A leucine on a strand of the minor capsid protein lies amid a site otherwise rich in serines, threonines and acidic side chains. Here a 63-residue minibinder meets that surface with a loop and its second helix.

The target sequence is: MNTLSIEYDILKCGDTSHSFVLSAAADGITQTFTDESQVVVKVGDANLKQVATLDTLVNEDGSLIASSANLAKLTAGQYSVELWQTTDTGVVVYPSNGQAIITLMPSIN

The starting binder is: QPYPLPFRPKFRSPEERARFERVLDRKLAEFEATGQPMTEQSLRNLVFLAAMEARRWVRARRA

Predicted starting complex, target first:
């Protein structure tokens, strides 16, 4: 069972200077990453239509840092986040059940 | 640089690390010149941007 945890998962709409910490696990074993080219971080709306891809970096400890820079045009609400990992044997998706969520809070327009 | 880093990007080479450190020093100096107080969010953002610039620089040299 694959899980995805997101730290700093609440931000204001329009905040392009925010960063998330993404932690992936498979069967309770924390996954570490070595190269950002192995992963795609997708953001989906309530219908799971992809609305953004996040810029990401691999942290020295093997976790991922993702930026809010590509979320600038999204409206307030809750969005699903998925981590897609390309491996030698195929694509692995985190989480495998349910959704990991980020919340964009209403902001002054 | 005077700030403890909120995270440390994984570097693929000593050249990328050196570039990151140079770019980050410049961005910190530019930020301090604005007179705005440094927050955890702004520091995380500057580190992220410096790491992305260093990665782009390394990729451009390999192309």
């Amino acid at each position: 069972m694959n899980t995805l945890s997101i730290e700093y998962d609440i931000l204001k709409c329009g905040d392009t200077s925010h960063s998330f910490v993404l932690s992936a696990a498979a069967d309770g074993i924390t996954q570490t990453f070595t190269d950002e080219s192995q992963v795609v971080v997708k953001v989906g709306d309530a219908n799971l239509k992809q609305v953004a891809t996040l810029d990401t970096l691999v942290n020295e400890d093997g976790s991922l840092i993702a930026s809010s820079a590509n979320l600038a045009k999204l409206t307030a609400g809750q969005y699903s986040v998925e981590l897609w990992q390309t491996t030698d044997t195929g694509v692995v998706v985190y989480p495998s059940n349910g959704q990991a969520i980020i919340t964009l809070m209403p902001s002054i327009n | 640089q005077p700030y403890p880093l909120p995270f440390r990007p994984k570097f693929r080479s000593p050249e990328e690390r050196a570039r990151f450190e140079r770019v980050l020093d410049r961005k910190l100096a530019e930020f301090e010149a604005t007179g705005q107080p440094m927050t955890e969010q702004s520091l995380r953002n500057l580190v992220f941007l410096a790491a992305m610039e260093a990665r782009r620089w390394v990729r451009a040299r390999r192309a």

Every structure and binding outcome described here comes from computational prediction, and none has been measured.

The leucine is L57, and the binder's F48, A51, M52 and R55 gather around it from the second helix. Earlier in that helix, E40, Q41, R44 and N45 face the target's Y8, D15, S17 and S19. The binder's loop runs beside target residues V58 to E60, while its R12 forms salt bridges with the target's D35 and E36. Each round makes substitutions in the working design, the best so far, and is judged against it.

The first round combines K10->Y in the loop with F48->V in the helix, and ranks far worse. F48 had spread across the target's D55 to L57 and I65 to S67, whereas valine reaches only I65. Y10 rests against the target's E60, giving up the lysine's contacts with T34 and V58, including a backbone hydrogen bond. Both regions lose their hold, so the cost cannot be divided between them.

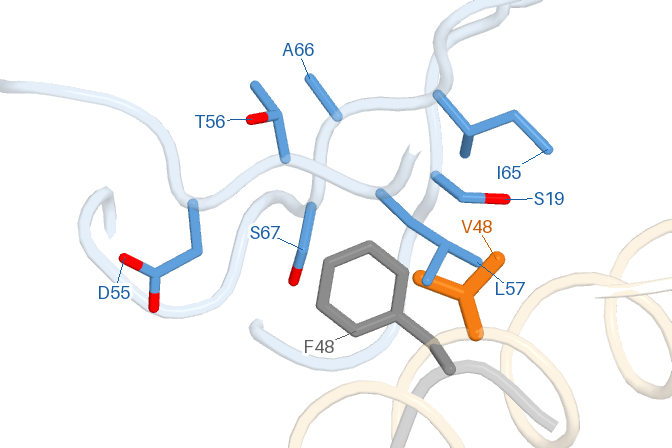
F48->V beside target residues D55 to L57 and I65 to S67, with the old side chain in gray, the new one in orange and the target in blue. Each close-up shows one of several predicted models, with close polar atoms joined by dashes; only those that persist from model to model count as bonds in the text.

N45->D, alone in the helix, is predicted to be strongly deleterious. The asparagine lay against the target's S17, but with aspartate the binder cannot be placed reliably. The side chains are nearly the same shape, which points to the new negative charge, or the lost amide donor, as the likely difficulty.

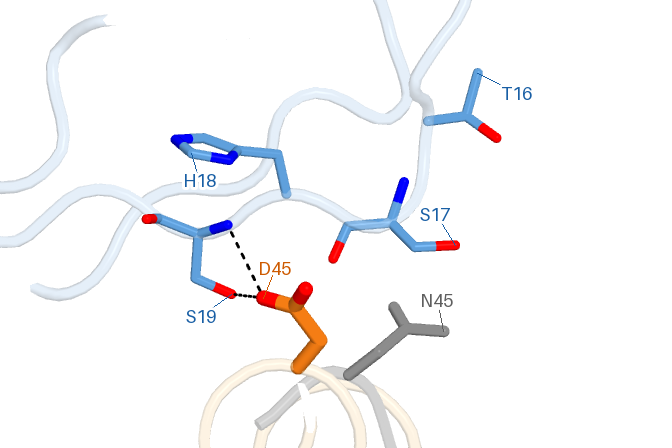
N45->D with target residues T16, S17, H18 and S19.

With E40->N and R44->P together, the design ranks far worse. Binder E40 had hydrogen-bonded to the target's Y8, while R44 leaned on that ring and bonded to S19. No dependable arrangement of the complex emerges. Proline lacks a backbone NH and may disturb the helix, though its effect is not isolated here.

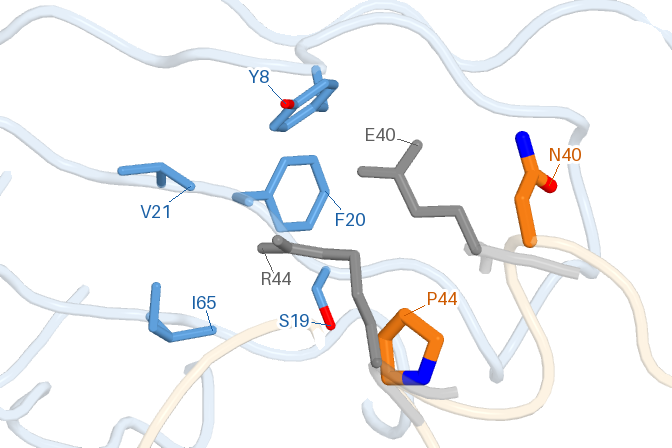
R44->P and E40->N with target residues Y8, S19, V21 and I65.

The single substitution E40->P ranks worse. The hydrogen bond to the target's Y8 disappears, proline finds no lasting partner, and binder Q41 loses its packing against S17. This suggests that the glutamate helps seat this end of the helix, although proline could also be acting through the backbone.

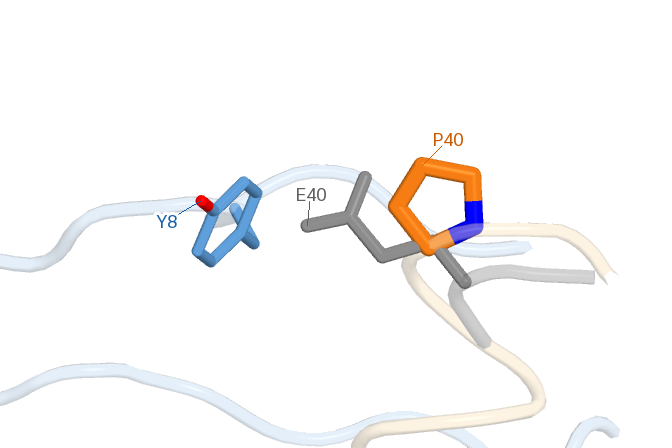
E40->P with the target's Y8.

Pairing R8->A in the loop with A51->M in the helix is predicted to be deleterious. A8 keeps the main-chain hydrogen bond and contact with the target's E60, but loses the backbone bond to N59. M51 touches L57, just as alanine did, so its added bulk brings no new partner. These modest changes do not reveal which substitution is responsible.

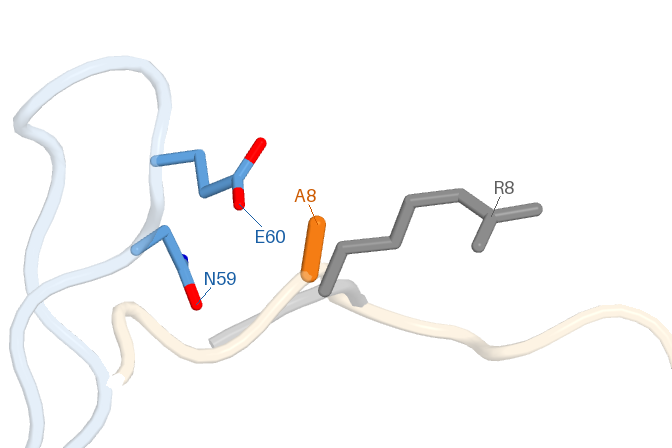
R8->A with target residues N59 and E60.

A round of K10->E and E40->F ranks far worse. The model no longer settles on a binding position. Glutamate puts a negative charge in the loop near the target's acidic E60, and phenylalanine cannot reproduce the hydrogen bond from E40 to Y8. Either could plausibly contribute.

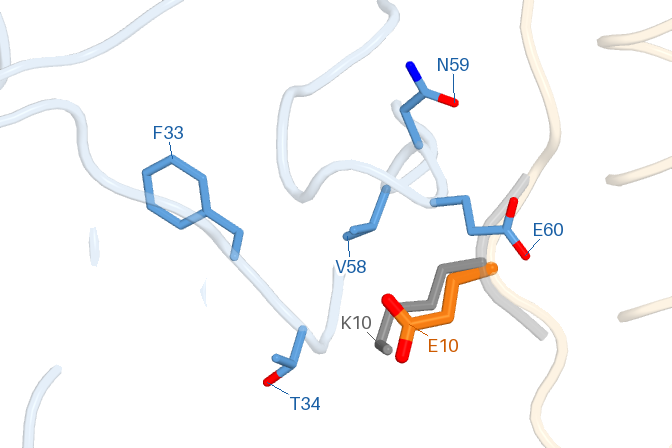
K10->E with target residues F33, T34, V58, N59 and E60.

For R44->H with N45->E, the prediction is strongly deleterious. These helix neighbors had covered the target's Y8, S17 and S19, and the altered binder has no trustworthy placement. Histidine lacks the reach of arginine, and an acid at position 45 recalls the aspartate result, but the pair does not separate these explanations.

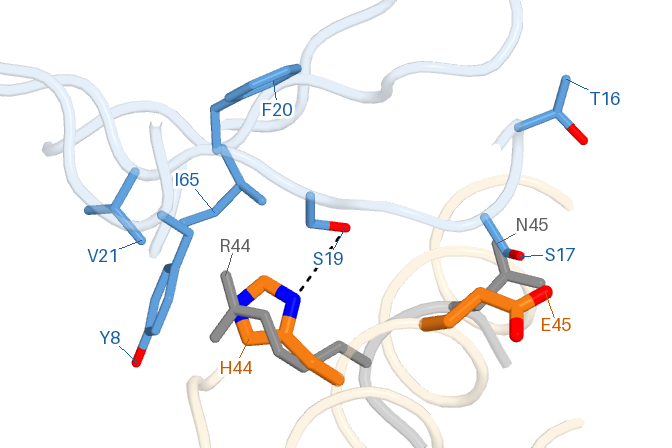
R44->H and N45->E with target residues Y8, T16, S17 and S19.

The loop substitution R8->K is predicted to be neutral. Lysine retains the backbone hydrogen bonds to the target's N59 and E60, though it no longer nestles against E60. Position 8 appears to work largely through its main chain, which would make one long basic side chain about as suitable as another.

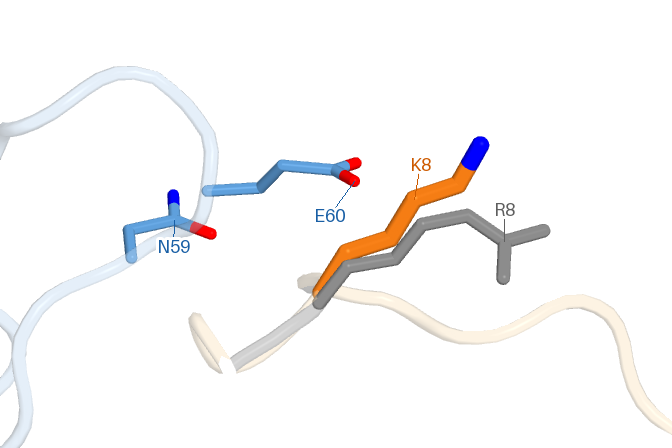
R8->K with target residues N59 and E60.

E40->Q accompanied by R44->P ranks far worse. Glutamine preserves the length of E40 and could in principle still bond to the target's Y8, yet the binder's position is again unresolved. Proline in the helix is common to this round and the E40->N round, making it the natural suspect.

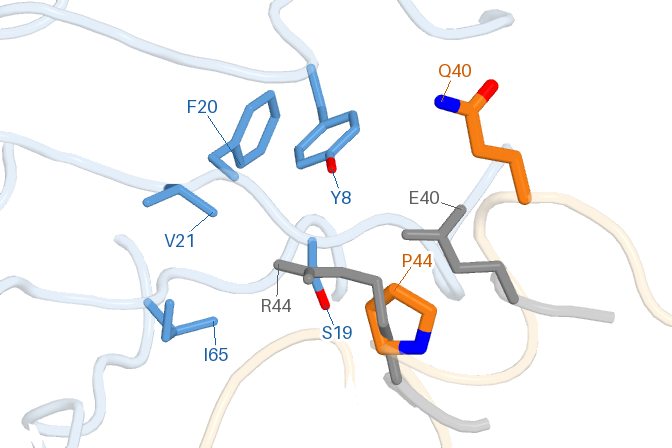
R44->P and E40->Q with target residues Y8, S19, V21 and I65.

Introducing F48->Y and M52->F into the helix is predicted to be strongly deleterious. Y48 keeps the target's L57, I65 and S67 but lets go of D55, T56 and A66, while F52 meets D55 and L57 as methionine did. Farther off, binder Q41 loses its hydrogen bonds to D15 and S17, hinting that the larger rings shift the helix.

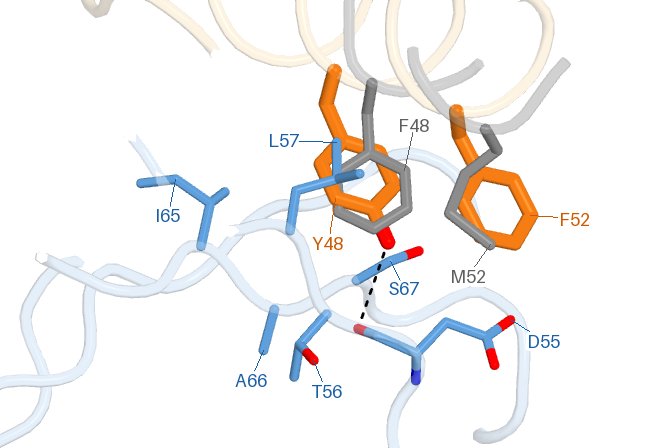
F48->Y and M52->F with target residues D55 to L57 and I65 to S67.

Taken alone, F48->Y ranks worse. The tyrosine gains a hydrogen bond to the backbone of the target's D55, but its packing again narrows to L57, I65 and S67, and binder M52 loses touch with D55. The new bond apparently does not repay the broad fit of phenylalanine. The milder decline suggests that M52->F added to the cost in the preceding round.

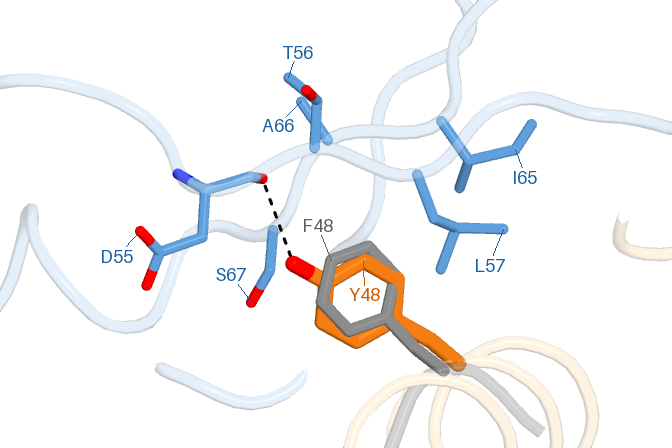
F48->Y with target residues D55 to L57 and I65 to S67.

When R44->W is joined by A51->I, the design ranks far worse. Both enlarge the nonpolar face of the helix, the first opposite the target's Y8 and S19 and the second opposite L57. Crowding is possible at either place, but there is no reliable model of the complex in which to check.

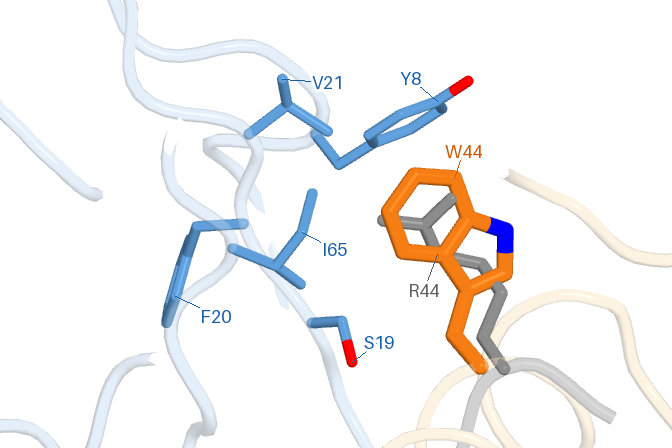
R44->W with target residues Y8, S19, F20, V21 and I65.

F7->Y in the loop is predicted to be beneficial, and is carried into the working design. The tyrosine ring lies against the target's I65, as the phenylalanine did. Its hydroxyl may suit the polar surroundings, but no new hydrogen bond appears, and the contacts leave the gain unexplained.

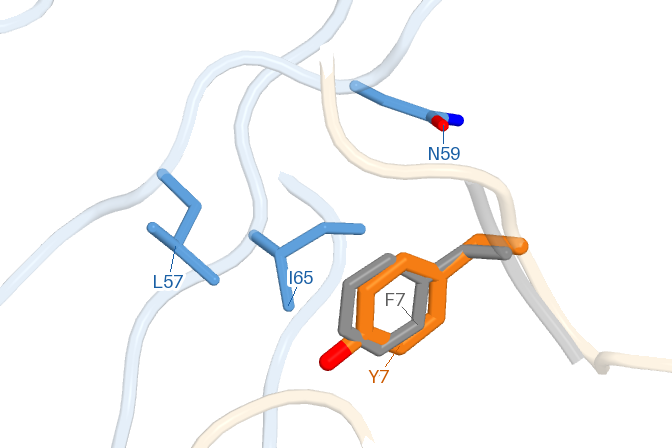
F7->Y with target residues L57, N59 and I65.

R44->Y ranks about level with this working design and is not retained. Tyrosine gives up the arginine's hydrogen bond to the target's S19 and instead lies across Y8, S19 and V21. Binder Q41 also trades its bond to D15 for one to the S19 backbone. Wider packing seems to offset the lost bonds, so position 44 need not be positively charged.

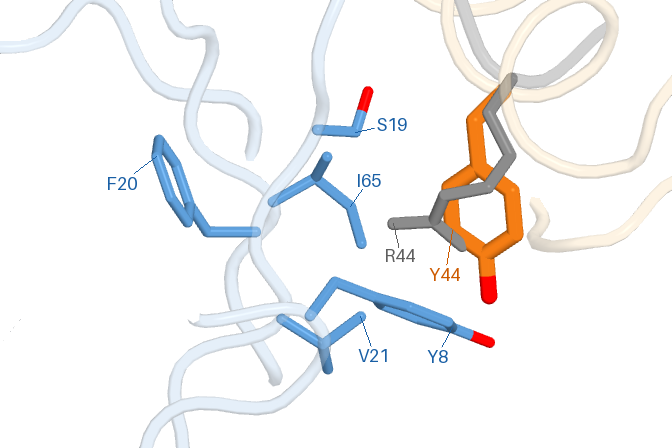
R44->Y with target residues Y8, S19, F20, V21 and I65.

The combination of K10->R and N45->H is predicted to be deleterious. R10 keeps the lysine's hold on the target's V58 and adds contact with T34, while H45 still touches S17. Nearby, binder Q41 leaves D15 for H18 and the S19 backbone. The bulkier histidine may be displacing its helix neighbor, although that is only an inference.

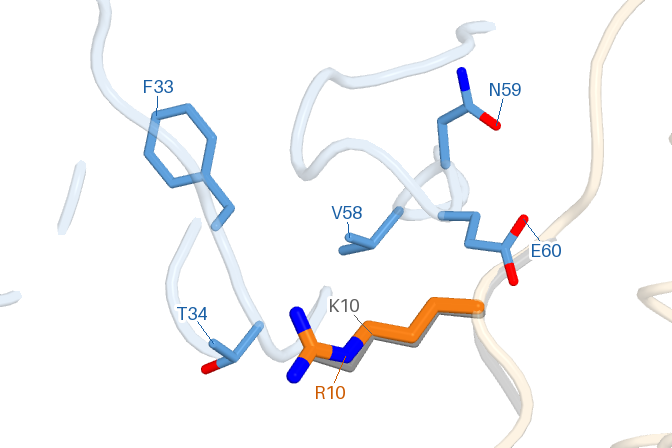
K10->R with target residues F33, T34, V58, N59 and E60.

R44->W together with N45->Q ranks far worse. The former contacts with the target's Y8, S17 and S19 give way to an uncertain placement of the whole binder. Since tyrosine was tolerated at position 44, aromatic character alone is an unlikely cause. The larger indole or the longer amide at position 45 may fit poorly.

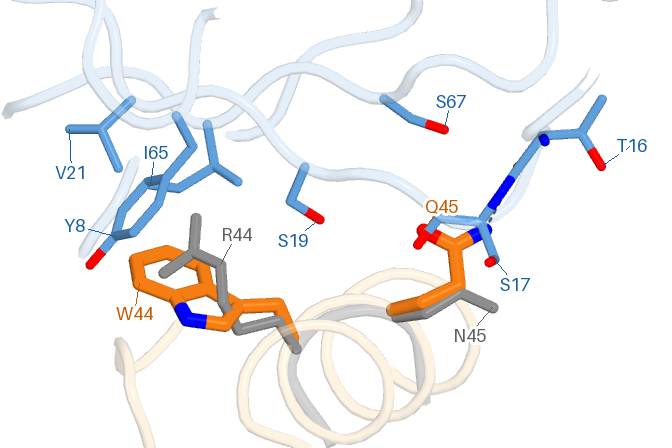
R44->W and N45->Q with target residues Y8, S17, S19 and V21.

The pair Y7->G and M52->D is predicted to be strongly deleterious. Glycine abandons the target's I65 and merely grazes N59, while aspartate holds no consistent contact where methionine had covered L57. Nonpolar cover is thus stripped from both loop and helix, and the new acid may also be repelled by the target's D55.

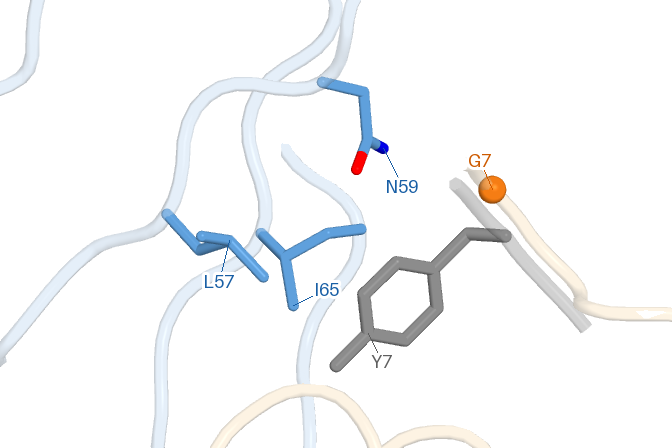
Y7->G with target residues L57, N59 and I65.

With K10->R and A51->G, the design ranks better, and both substitutions enter the working design. R10 keeps the backbone pairing with the target's V58, lies along T34 and now hydrogen-bonds to the backbone of F33. G51 only brushes L57, and binder Y7 gains contact with N59. Removing the alanine methyl might let the helix settle, but neither substitution is tested alone, and R10 did not make the F33 bond when paired with H45.

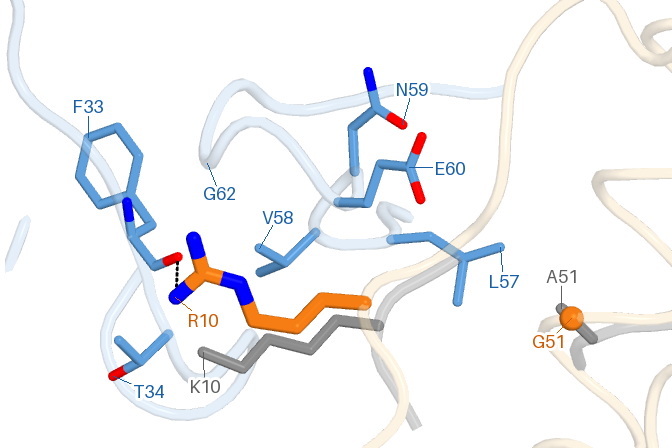
K10->R and A51->G with target residues F33, T34, L57, V58 and E60.

R10->L with Q41->R ranks worse. In the loop, leucine keeps the target's T34 and V58 and adds E60, but cannot bond to F33 through its side chain. In the helix, R41 forms a salt bridge with D15 while losing the glutamine's packing and backbone bond at S17. The new contacts seem not to compensate for the lost hydrogen bonds, though the share of each substitution is unknown.

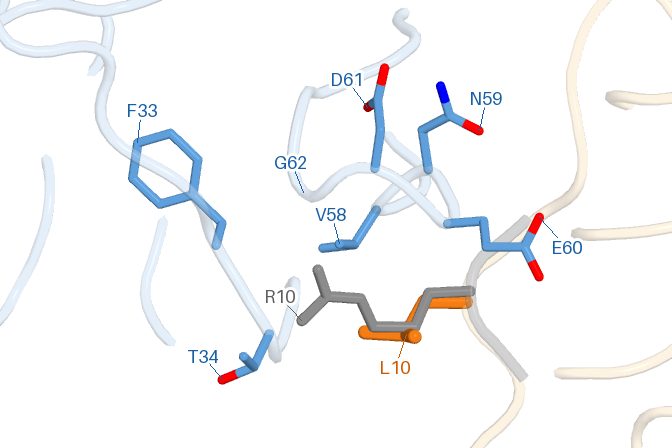
R10->L with target residues F33, T34, V58 and E60.

The best design overall carries F7->Y, K10->R and A51->G. It ranks far better than the start, and its interface is predicted with confidence.

Its sequence is: QPYPLPYRPRFRSPEERARFERVLDRKLAEFEATGQPMTEQSLRNLVFLAGMEARRWVRARRA

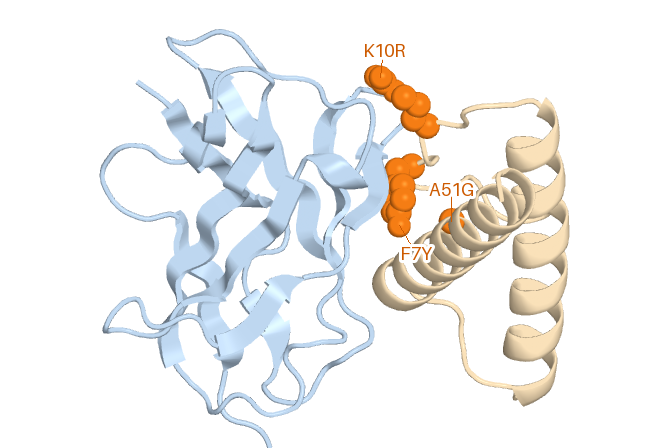
The whole final complex, with the target in pale blue, the binder in pale orange and the side chains that differ from the start as orange spheres.

The predictions favor a binder that covers the target's L57 and I65 with well-fitted nonpolar groups. Phenylalanine at binder position 48 makes the broadest contact, supported by methionine at 52 and a small residue at 51, with tyrosine preferred at 7. In the loop, positions 8 and 10 pair through their backbones with the target's E60 and V58. Arginine or lysine serves at 8, and arginine at 10 is favored in company with G51. Binder R12 and R55 supply salt bridges to the acidic patch at D35 and E36, though neither was varied.

At the polar end of the site, the favored helix keeps E40 for the target's Y8, Q41 for D15 and S17, a small neutral amide at 45, and arginine or tyrosine at 44. The predictions argue most directly against aspartate at 45, proline at 40 and tyrosine at 48. Paired substitutions also caution against proline or tryptophan at 44, a small side chain at 7 or 48, added bulk at 51 or 52, and new acids at 10 or 52.